# Reading a nanobody interface on a SnoaL-like protein

The starting design is a nanobody that sets all three of its binding loops, the CDRs, against a SnoaL-like domain-containing protein from Actinomycetes.

Target sequence: MTQSNDTLFREFVEAFNTKDADRLAPYLHPDVVFHAYGDERVRGLDAVLDVWRGVFGTFAEIRFATVHQAVDGDVVIAEQVHGLGLPGRPVASVMNMAIYEIRDGRIAAWRDYTNPQYASTLVSG

Starting nanobody: QLQLVESGGGLVQAGGSMRLSCAASRNIRLLAVGWHRQAPGKQRELVAKIILDTPDYADSVKGRFTISRDNTKNTVYLQMNSLKVEDTAVYYCAAFDIEKLRLYWGQGTQVTVSS

The two are predicted to dock like this:
Amino acid sequence: MTQSNDTLFREFVEAFNTKDADRLAPYLHPDVVFHAYGDERVRGLDAVLDVWRGVFGTFAEIRFATVHQAVDGDVVIAEQVHGLGLPGRPVASVMNMAIYEIRDGRIAAWRDYTNPQYASTLVSG
Amino acid sequence: QLQLVESGGGLVQAGGSMRLSCAASRNIRLLAVGWHRQAPGKQRELVAKIILDTPDYADSVKGRFTISRDNTKNTVYLQMNSLKVEDTAVYYCAAFDIEKLRLYWGQGTQVTVSS
């Protein structure tokens, strides 16, 4: 189980690098809840995919790479660098920390702890 | 939290021009803003977007439409030239807030191109 969740998460991360939200869908539970840095929760597969369609439609370059990954049963904790480049701008390296809860072989909870104002300052600067 | 208000739609003859405006309720610097359209019985489709100073266009409108922004007025524009009957649709302003990771939509404005 731990190795399976390890592989599941690595594949999920690679799906971001394709910039195709449909590639994310198999890894997300239909009832997934995405919760970013004290903001309101985004509930349900379609709503979470819409977030990522917005991201993919905004950034010209997306390069997500895991620095450290730990698995505690059905929980994945990951430190990542999110390479994000707006059109005509250099790719910014945004540090990211997040926790993912796996249910029925899919991500059902996704809590992102990266400060979005910090992230937006780096990508727009 | 973010309000988007479209204006400028209406009736125009084929070959004519029209300018749409999208006024935002706050600063648009950190917004990726665009125009989508939906014709009756069809899916909504991206027409044009502008991210910082970089525009991008659907193939069907390249060379005819121009997107621009005025950060001092918090307004995004779509200049539509050489209009075709096929451009008839409800046009929606959309903005993606990079900080909030949230997509916002306006109410839409009807553009009707008569032959």
């Amino acid at each position: 189980m731990t190795q399976s969740n390890d592989t599941l998460f690595r594949e999920f991360v690679e799906a971001f690098n394709t910039k195709d939200a449909d590639r994310l869908a198999p890894y997300l539970h239909p009832d997934v809840v995405f919760h970013a840095y004290g903001d309101e929760r985004v509930r349900g597969l379609d709503a979470v995919l819409d977030v990522w369609r917005g991201v993919f439609g905004t950034f010209a370059e997306i390069r997500f790479a895991t620095v450290h990954q730990a698995v505690d049963g059905d929980v994945v904790i990951a430190e990542q660098v999110h390479g994000l480049g707006l059109p005509g701008r250099p790719v910014a390296s945004v540090m990211n920390m997040a926790i993912y809860e796996i249910r029925d072989g899919r991500i059902a909870a996704w809590r992102d702890y990266t400060n979005p104002q910090y992230a937006s300052t780096l990508v727009s600067g | 939290q973010l309000q988007l208000v479209e204006s400028g739609g209406g009736l125009v003859q084929a070959g004519g021009s029209m300018r749409l405006s999208c006024a935002a309720s706050r600063n648009i610097r950190l917004l990726a803003v665009g125009w989508h359209r939906q014709a009756p019985g069809k899916q909504r489709e991206l027409v044009a977007k502008i991210i910082l100073d970089t525009p991008d266009y659907a193939d069907s409108v390249k060379g005819r439409f121009t997107i621009s922004r005025d950060n001092t007025k918090n307004t995004v524009y779509l200049q539509m030239n050489s209009l075709k009957v096929e451009d008839t649709a409800v046009y929606y302003c959309a903005a993606f807030d990079i900080e909030k990771l949230r997509l916002y939509w306006g109410q839409g404005t009807q553009v009707t191109v008569s032959s």

Numbering runs sequentially along each chain and follows no antibody scheme. Much of the interface gathers around one target helix. The binder's Phe96 lies over its Gly54 and Val55, the binder's Ala32, Ile51 and Ile98 surround its Thr58, and the binder's Lys49 hydrogen-bonds to the backbone of its Gly57. CDR2 also meets a target loop carrying Leu86, Pro87 and Arg89, while Leu101 in CDR3 reaches the target's Phe34.

All structures and effects here are computed, not measured, with each effect resting on how a structure prediction model rates the interface. Each mutant is built from the running best and compared with it.

## The CDR3 contacts and the CDR1 edge

What happens when CDR3 takes F96T and L101I together? The mutant is predicted to impair binding. Thr96 still meets the target's Gly54 and Val55, Ile101 adds target Trp52 to the existing Phe34 contact, and the binder's Arg102 reaches target Asp39. These contacts do not explain the loss, though threonine may cover the helix less well than a ring. The starting design remains the running best.

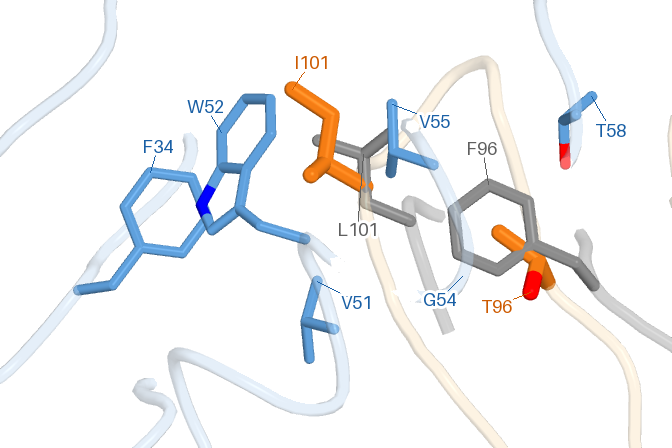
F96T and L101I near target Phe34, Trp52, Gly54 and Val55, with old side chains gray, new ones orange and target residues blue. In every panel, a dashed line is a polar contact in that particular model; the text counts only contacts that most of the models share.

Does a negative charge in CDR1, through L30D, make a difference? Predicted binding stays about the same. Leu30 only grazes the target's Ser120 and Ser124, and Asp30 settles against Ser124. CDR2 shifts as well, trading contacts with target Pro87 and Arg89 for new ones with Leu86, Val123 and Ser124. Gains and losses may simply cancel, and the edit is not kept.

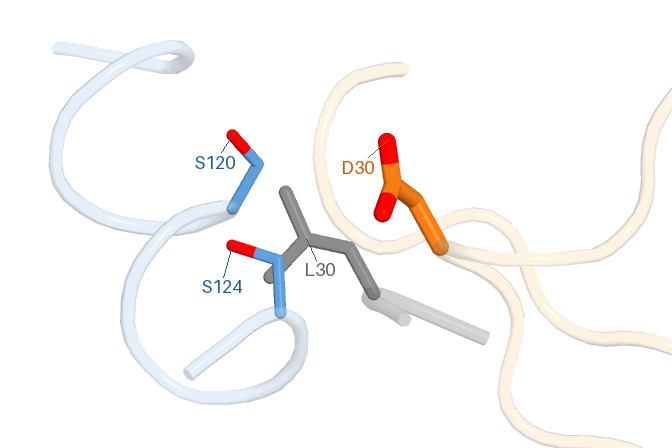
L30D beside target Ser120 and Ser124.

What about L52I with F96Y, two chemically modest edits? Together they are predicted to impair binding severely. Leu52 had rested against the target's Leu86 and Arg89, and Phe96 against its helix, but now the model cannot place the nanobody reliably. With no new contacts to read, we cannot tell whether the moved branch or the added hydroxyl matters more.

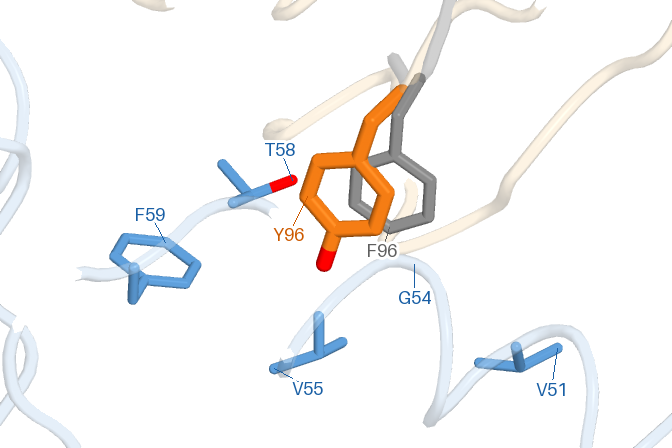
F96Y with target Val51, Gly54, Val55, Thr58 and Phe59.

Suppose two tryptophans go in, as I51W and E99W: how does the design fare? This mutant is also predicted to impair binding greatly. Ile51 had sat between the target's Thr58 and Pro87, while Glu99 only brushed its Pro116, Gln117 and Ser120. No dependable pose emerges afterward. Crowding at binder position 51 is plausible, but the pair does not isolate it.

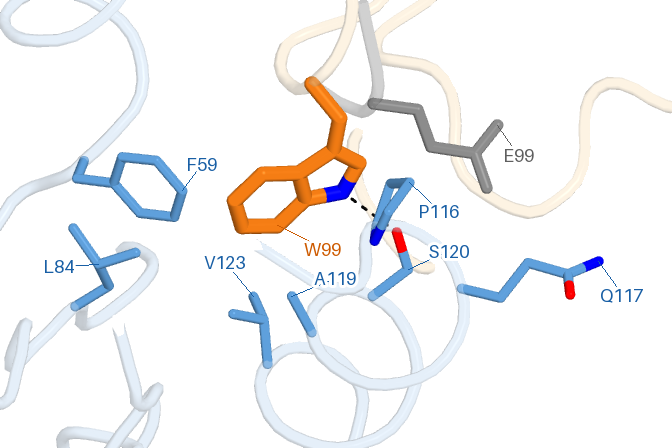
E99W among target residues including Pro116, Gln117 and Ser120.

## Around the target helix

What if the binder's Ile51 loses a single carbon, in I51V? The edit is predicted to improve binding, and this mutant becomes the running best. Valine touches the same target residues, Thr58 and Pro87, so the contacts alone give no reason. One reading is that a shorter branched side chain fits more comfortably between helix and loop while staying nonpolar.

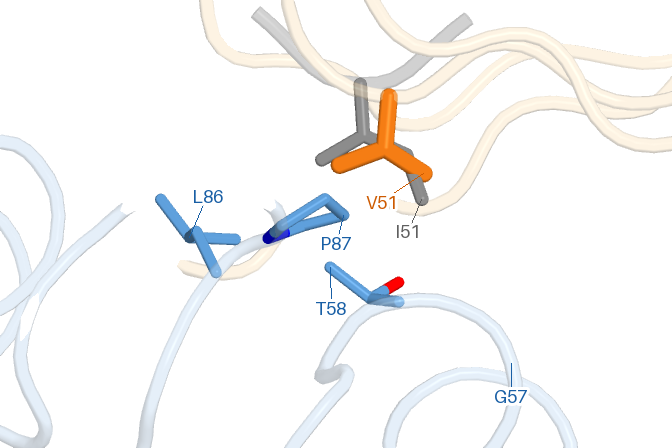
I51V with target Gly57, Thr58, Leu86 and Pro87.

How does CDR3 respond to a larger ring and a shorter acid, F96W with E99D? The pair is predicted to impair binding sharply. In the running best, Phe96 covers target Gly54 and Val55, and Glu99 touches target Ser120 while its backbone hydrogen-bonds to target Tyr37. The mutant has no trustworthy placement. Tryptophan may be too bulky here, although the aspartate could contribute.

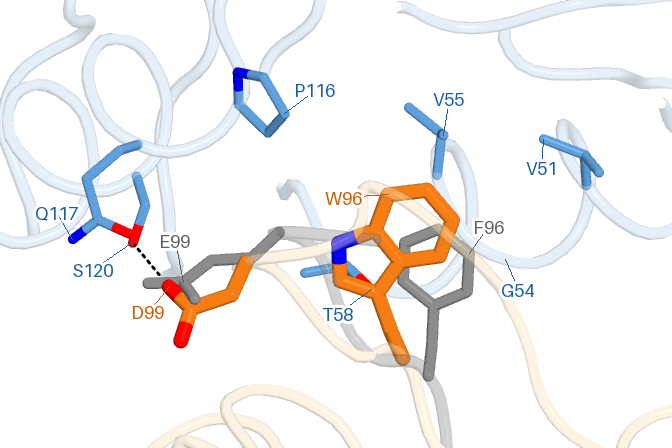
F96W and E99D near target Gly54, Val55, Gln117 and Ser120.

And if A32M and L103Y enlarge two side chains facing the helix? They are predicted to improve binding, and both enter the running best. Ala32 touched only the target's Thr58, whereas Met32 extends across Gly54 and Gly57 too. Tyr103 lies on target Gly54, where leucine had met Asp50. Glycines leave the helix backbone exposed, so longer side chains may be filling that space.

Elsewhere, the binder's Phe96 gains target Val51, its Leu30 meets target Ser124, and its Arg102 forms a salt bridge with target Asp39. This mutant alone cannot divide the credit between the edits.

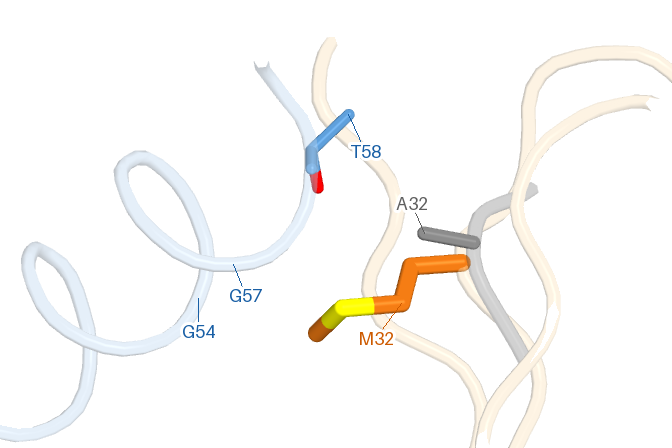
A32M against target Gly54, Gly57 and Thr58.

## CDR1 and the rim of the site

Next door to Met32, what does L31D do? It leaves predicted binding essentially unchanged. Neither leucine nor aspartate holds a lasting contact with the target, which probably explains why so different a side chain matters so little. A residue can belong to a CDR without being part of the interface. The running best keeps Leu31.

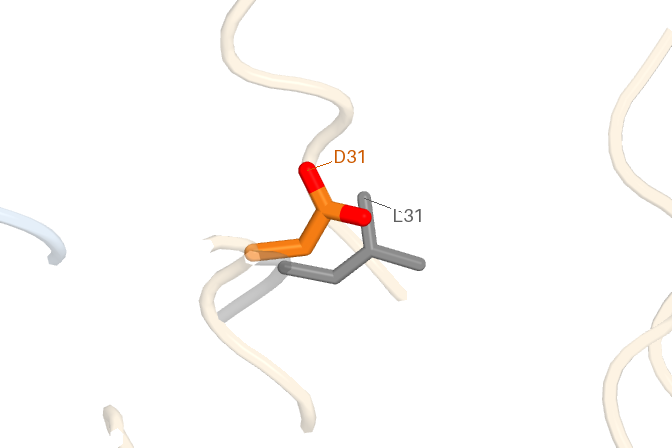
L31D, with no target residue near enough to be drawn.

What comes of replacing two charged rim residues with aromatics, R29W and E99Y? The mutant is predicted to impair binding. Arg29 had been close to the like charge of target Arg89, which Trp29 only skims. Tyr99 keeps contact with target Ser120 and hydrogen-bonds to it, but lacks glutamate's contacts with Pro116 and Gln117. Those losses may outweigh the new bond and the removed repulsion, though neither edit is tested alone.

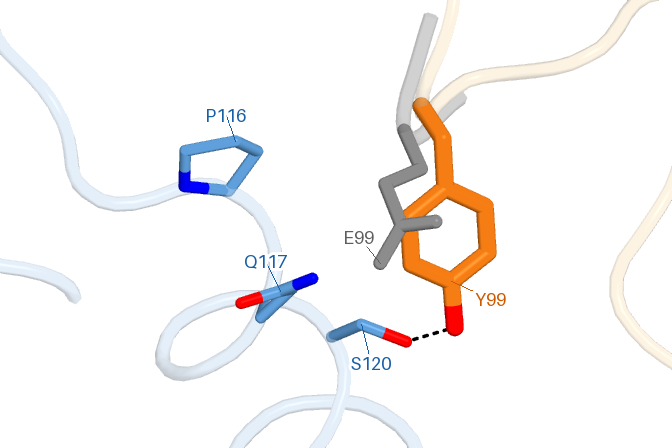
E99Y beside target Pro116, Gln117 and Ser120.

## Side chains facing the helix and its neighboring loops

How does a small polar residue do in CDR2, with V51S? It is predicted to impair binding. Ser51 retains valine's contacts with the target's Thr58 and Pro87 and even adds a hydrogen bond to the Thr58 backbone. A hydroxyl must give up water to make such a bond, however, and the return may be too small to replace valine's nonpolar surface.

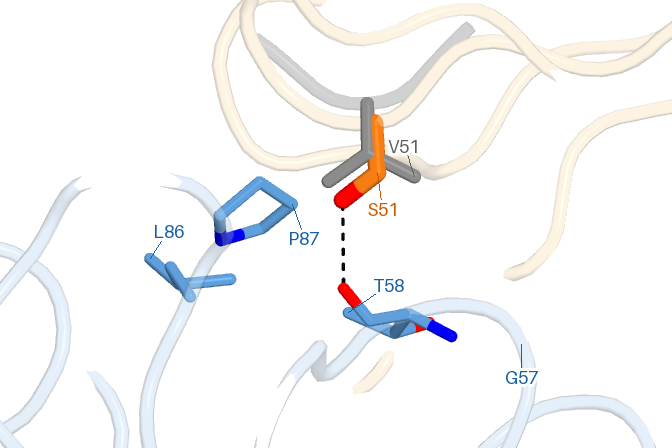
V51S with target Gly57, Thr58, Leu86 and Pro87.

What if M32G removes a CDR1 side chain altogether? This too is predicted to impair binding. Met32 spans the target's Gly54, Gly57 and Thr58, whereas glycine maintains no contact at all. Because the edit comes alone, it supports the idea that methionine contributes in its own right, although a more flexible loop could add to the cost.

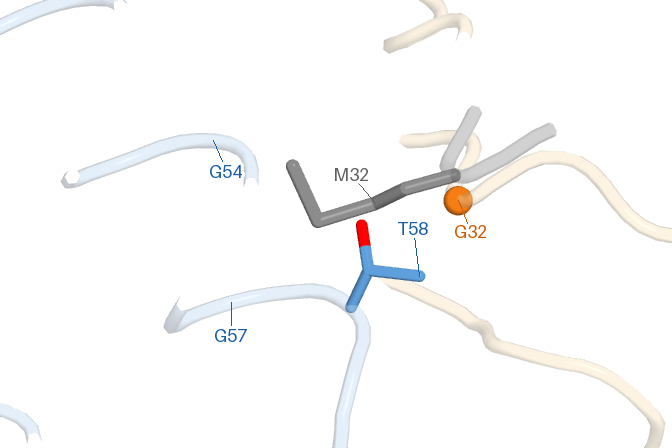
M32G opposite target Gly54, Gly57 and Thr58.

Both L30I and F96L exchange one hydrophobic residue for another, so what should we expect? The pair is predicted to impair binding heavily. Ile30 loses leucine's contact with target Ser124, and Leu96 keeps target Gly54 and Val55 but no longer reaches Val51. The binder's Met32, Leu52 and Thr54 also part from target Gly54, Arg89 and Pro87, respectively, suggesting that the whole nanobody sits less snugly.

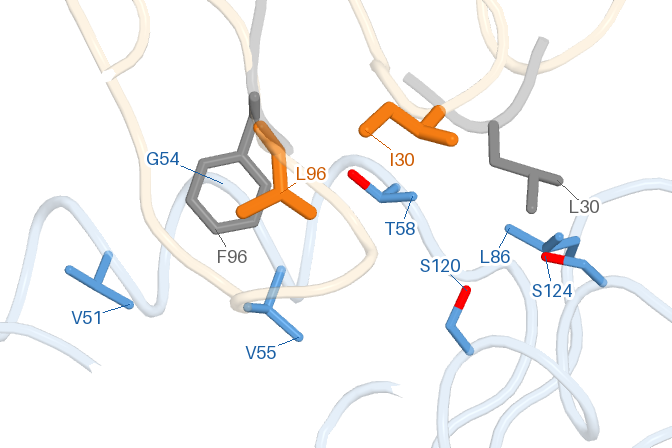
F96L and L30I near target Val51, Gly54, Val55 and Ser124.

Where do two short, branched residues in CDR3, F96V and R102T, leave the design? They are predicted to impair binding by a wide margin. The edits remove both the ring over target Val51, Gly54 and Val55 and the charge that paired with target Asp39. The resulting pose is too uncertain to interpret, and either loss could be responsible.

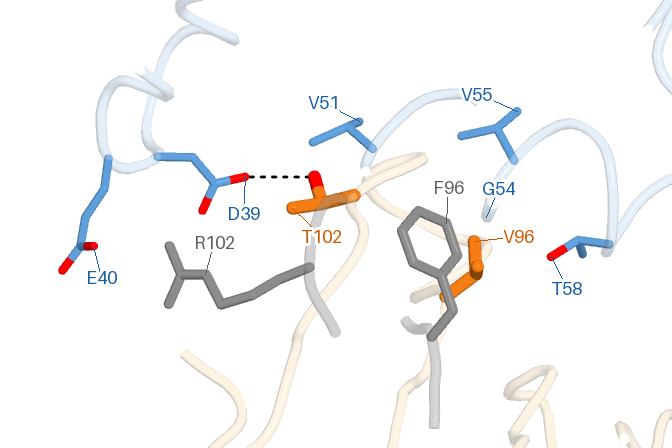
F96V and R102T with target Asp39, Glu40, Val51, Gly54 and Val55.

What happens if one side chain shrinks as another grows, in M32S with V51Y? The combination is predicted to impair binding drastically. The binder's Met32 and Val51 had both touched target Thr58, and without them the model finds no convincing arrangement. Serine may leave the helix uncovered while tyrosine crowds the space beside target Pro87. Bulk at one position need not replace bulk at another.

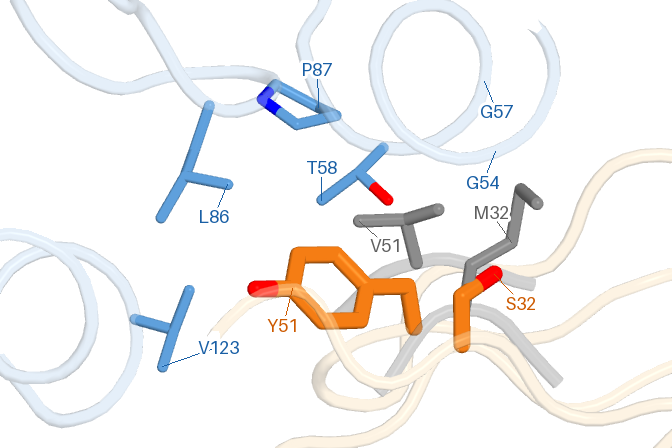
V51Y and M32S near target Gly54, Gly57, Thr58 and Pro87.

How does an amide, introduced by V51N, compare with valine? It is predicted to impair binding severely. Like serine, Asn51 hydrogen-bonds to the backbone of target Thr58, but it gives up valine's close fit against Thr58 and Pro87. The binder's Leu30, Met32 and Leu52 lose target Ser124, Gly54 and Arg89, respectively, and a new salt bridge from Arg102 to target Glu40 does not compensate. Nonpolar fit seems to matter more here than hydrogen bonding.

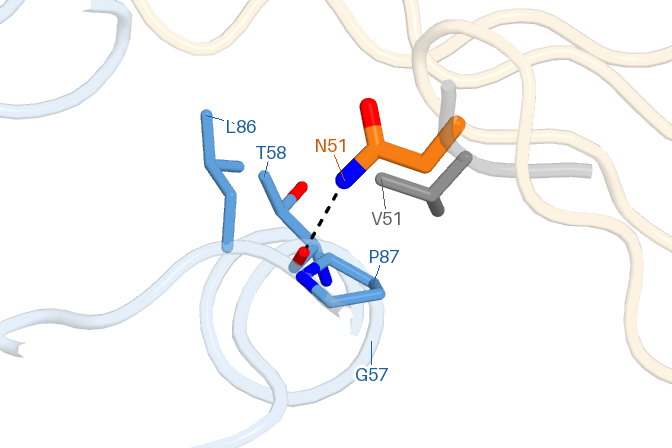
V51N with target Gly57, Thr58, Leu86 and Pro87.

## The CDR3 rings over the target's Gly54

What follows when both rings are edited, through F96Y and Y103Q? The mutant is predicted to impair binding greatly. Phe96 and Tyr103 had shared the surface at target Gly54, and the new complex cannot be modelled with confidence. Polar groups may be poorly accommodated where those rings lay, but their separate effects remain unknown.

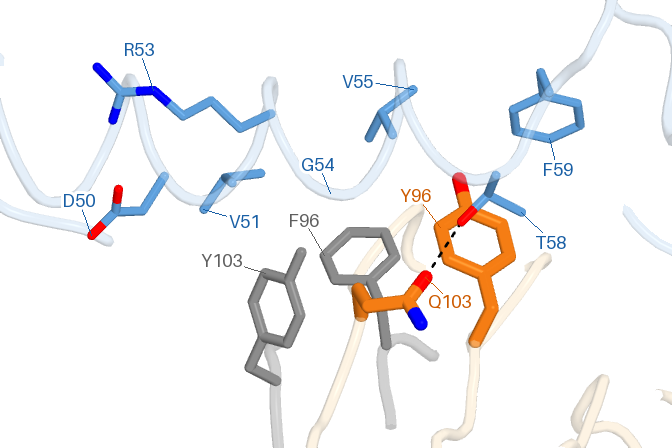
F96Y and Y103Q along target Asp50, Val51, Gly54 and Val55.

What does F96L do by itself? Even alone, it is predicted to impair binding sharply. Leu96 holds target Gly54 and Val55 but loses Val51, and the binder's Leu52 leaves target Arg89. New contacts from the binder's Lys49, Leu101 and Arg102 to target Gly57, Ala36 and Glu40, respectively, do not make up for it. Hydrophobicity is apparently insufficient, and a flat phenyl ring may be what matches this stretch of helix.

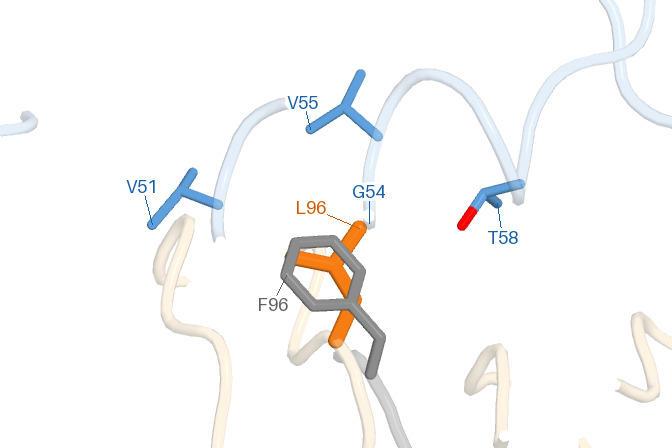
F96L over target Val51, Gly54, Val55 and Thr58.

What if L31D returns, this time with Y103W? The mutant is predicted to improve binding, and both edits are carried forward. Asp31, like the leucine before it, makes no stable target contact. Trp103 keeps tyrosine's contact with target Gly54 and adds a hydrogen bond to the backbone of target Asp50. Since L31D alone changed little in the same background, tryptophan is the likely cause, offering a broad ring and a hydrogen-bond donor together.

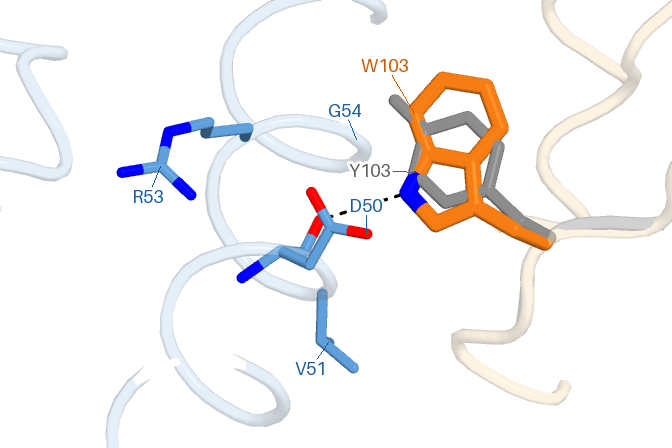
Y103W beside target Asp50, Val51, Arg53 and Gly54.

## The interface as a whole

That mutant is the best of the series, with predicted binding far better than the start and a confidently modelled interface. It differs from the starting design by L31D, A32M, I51V and L103W.

Final nanobody: QLQLVESGGGLVQAGGSMRLSCAASRNIRLDMVGWHRQAPGKQRELVAKIVLDTPDYADSVKGRFTISRDNTKNTVYLQMNSLKVEDTAVYYCAAFDIEKLRWYWGQGTQVTVSS

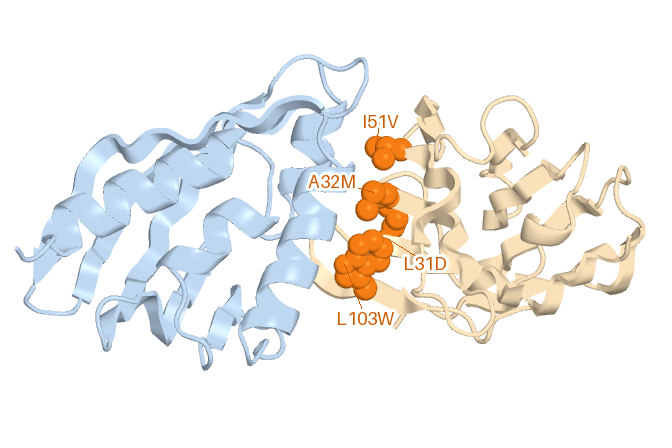
The whole final complex, with the target pale blue, the binder pale orange and the side chains that differ from the start as orange spheres.

So what does this target want from a binder? The predictions favor close, largely nonpolar coverage of its helix from Asp50 to Thr58. On the binder, that means phenylalanine at 96, a long side chain such as methionine at 32 to span the target's glycines, and tryptophan at 103 to combine ring contact with a bond to the target backbone. At binder position 51, between target Thr58 and Pro87, they favor small, nonpolar valine.

Around this core, the binder's Lys49 bonds to the helix, its Leu52 and Thr54 hold the neighboring loop, and its Leu101 meets target Phe34. The binder's Leu30, Ile98 and Glu99 gather at target Ala119. Preferences at these positions are less well established, and aspartate is tolerated at 30 or 31.

The predictions argue against replacing Phe96, since every mutant that does so fares worse, and against stripping the side chain from binder position 32. They also disfavor polar residues at binder position 51 and, on the weaker evidence of paired edits, large rings there. An added hydrogen bond appears worthwhile when the nonpolar fit around it is preserved.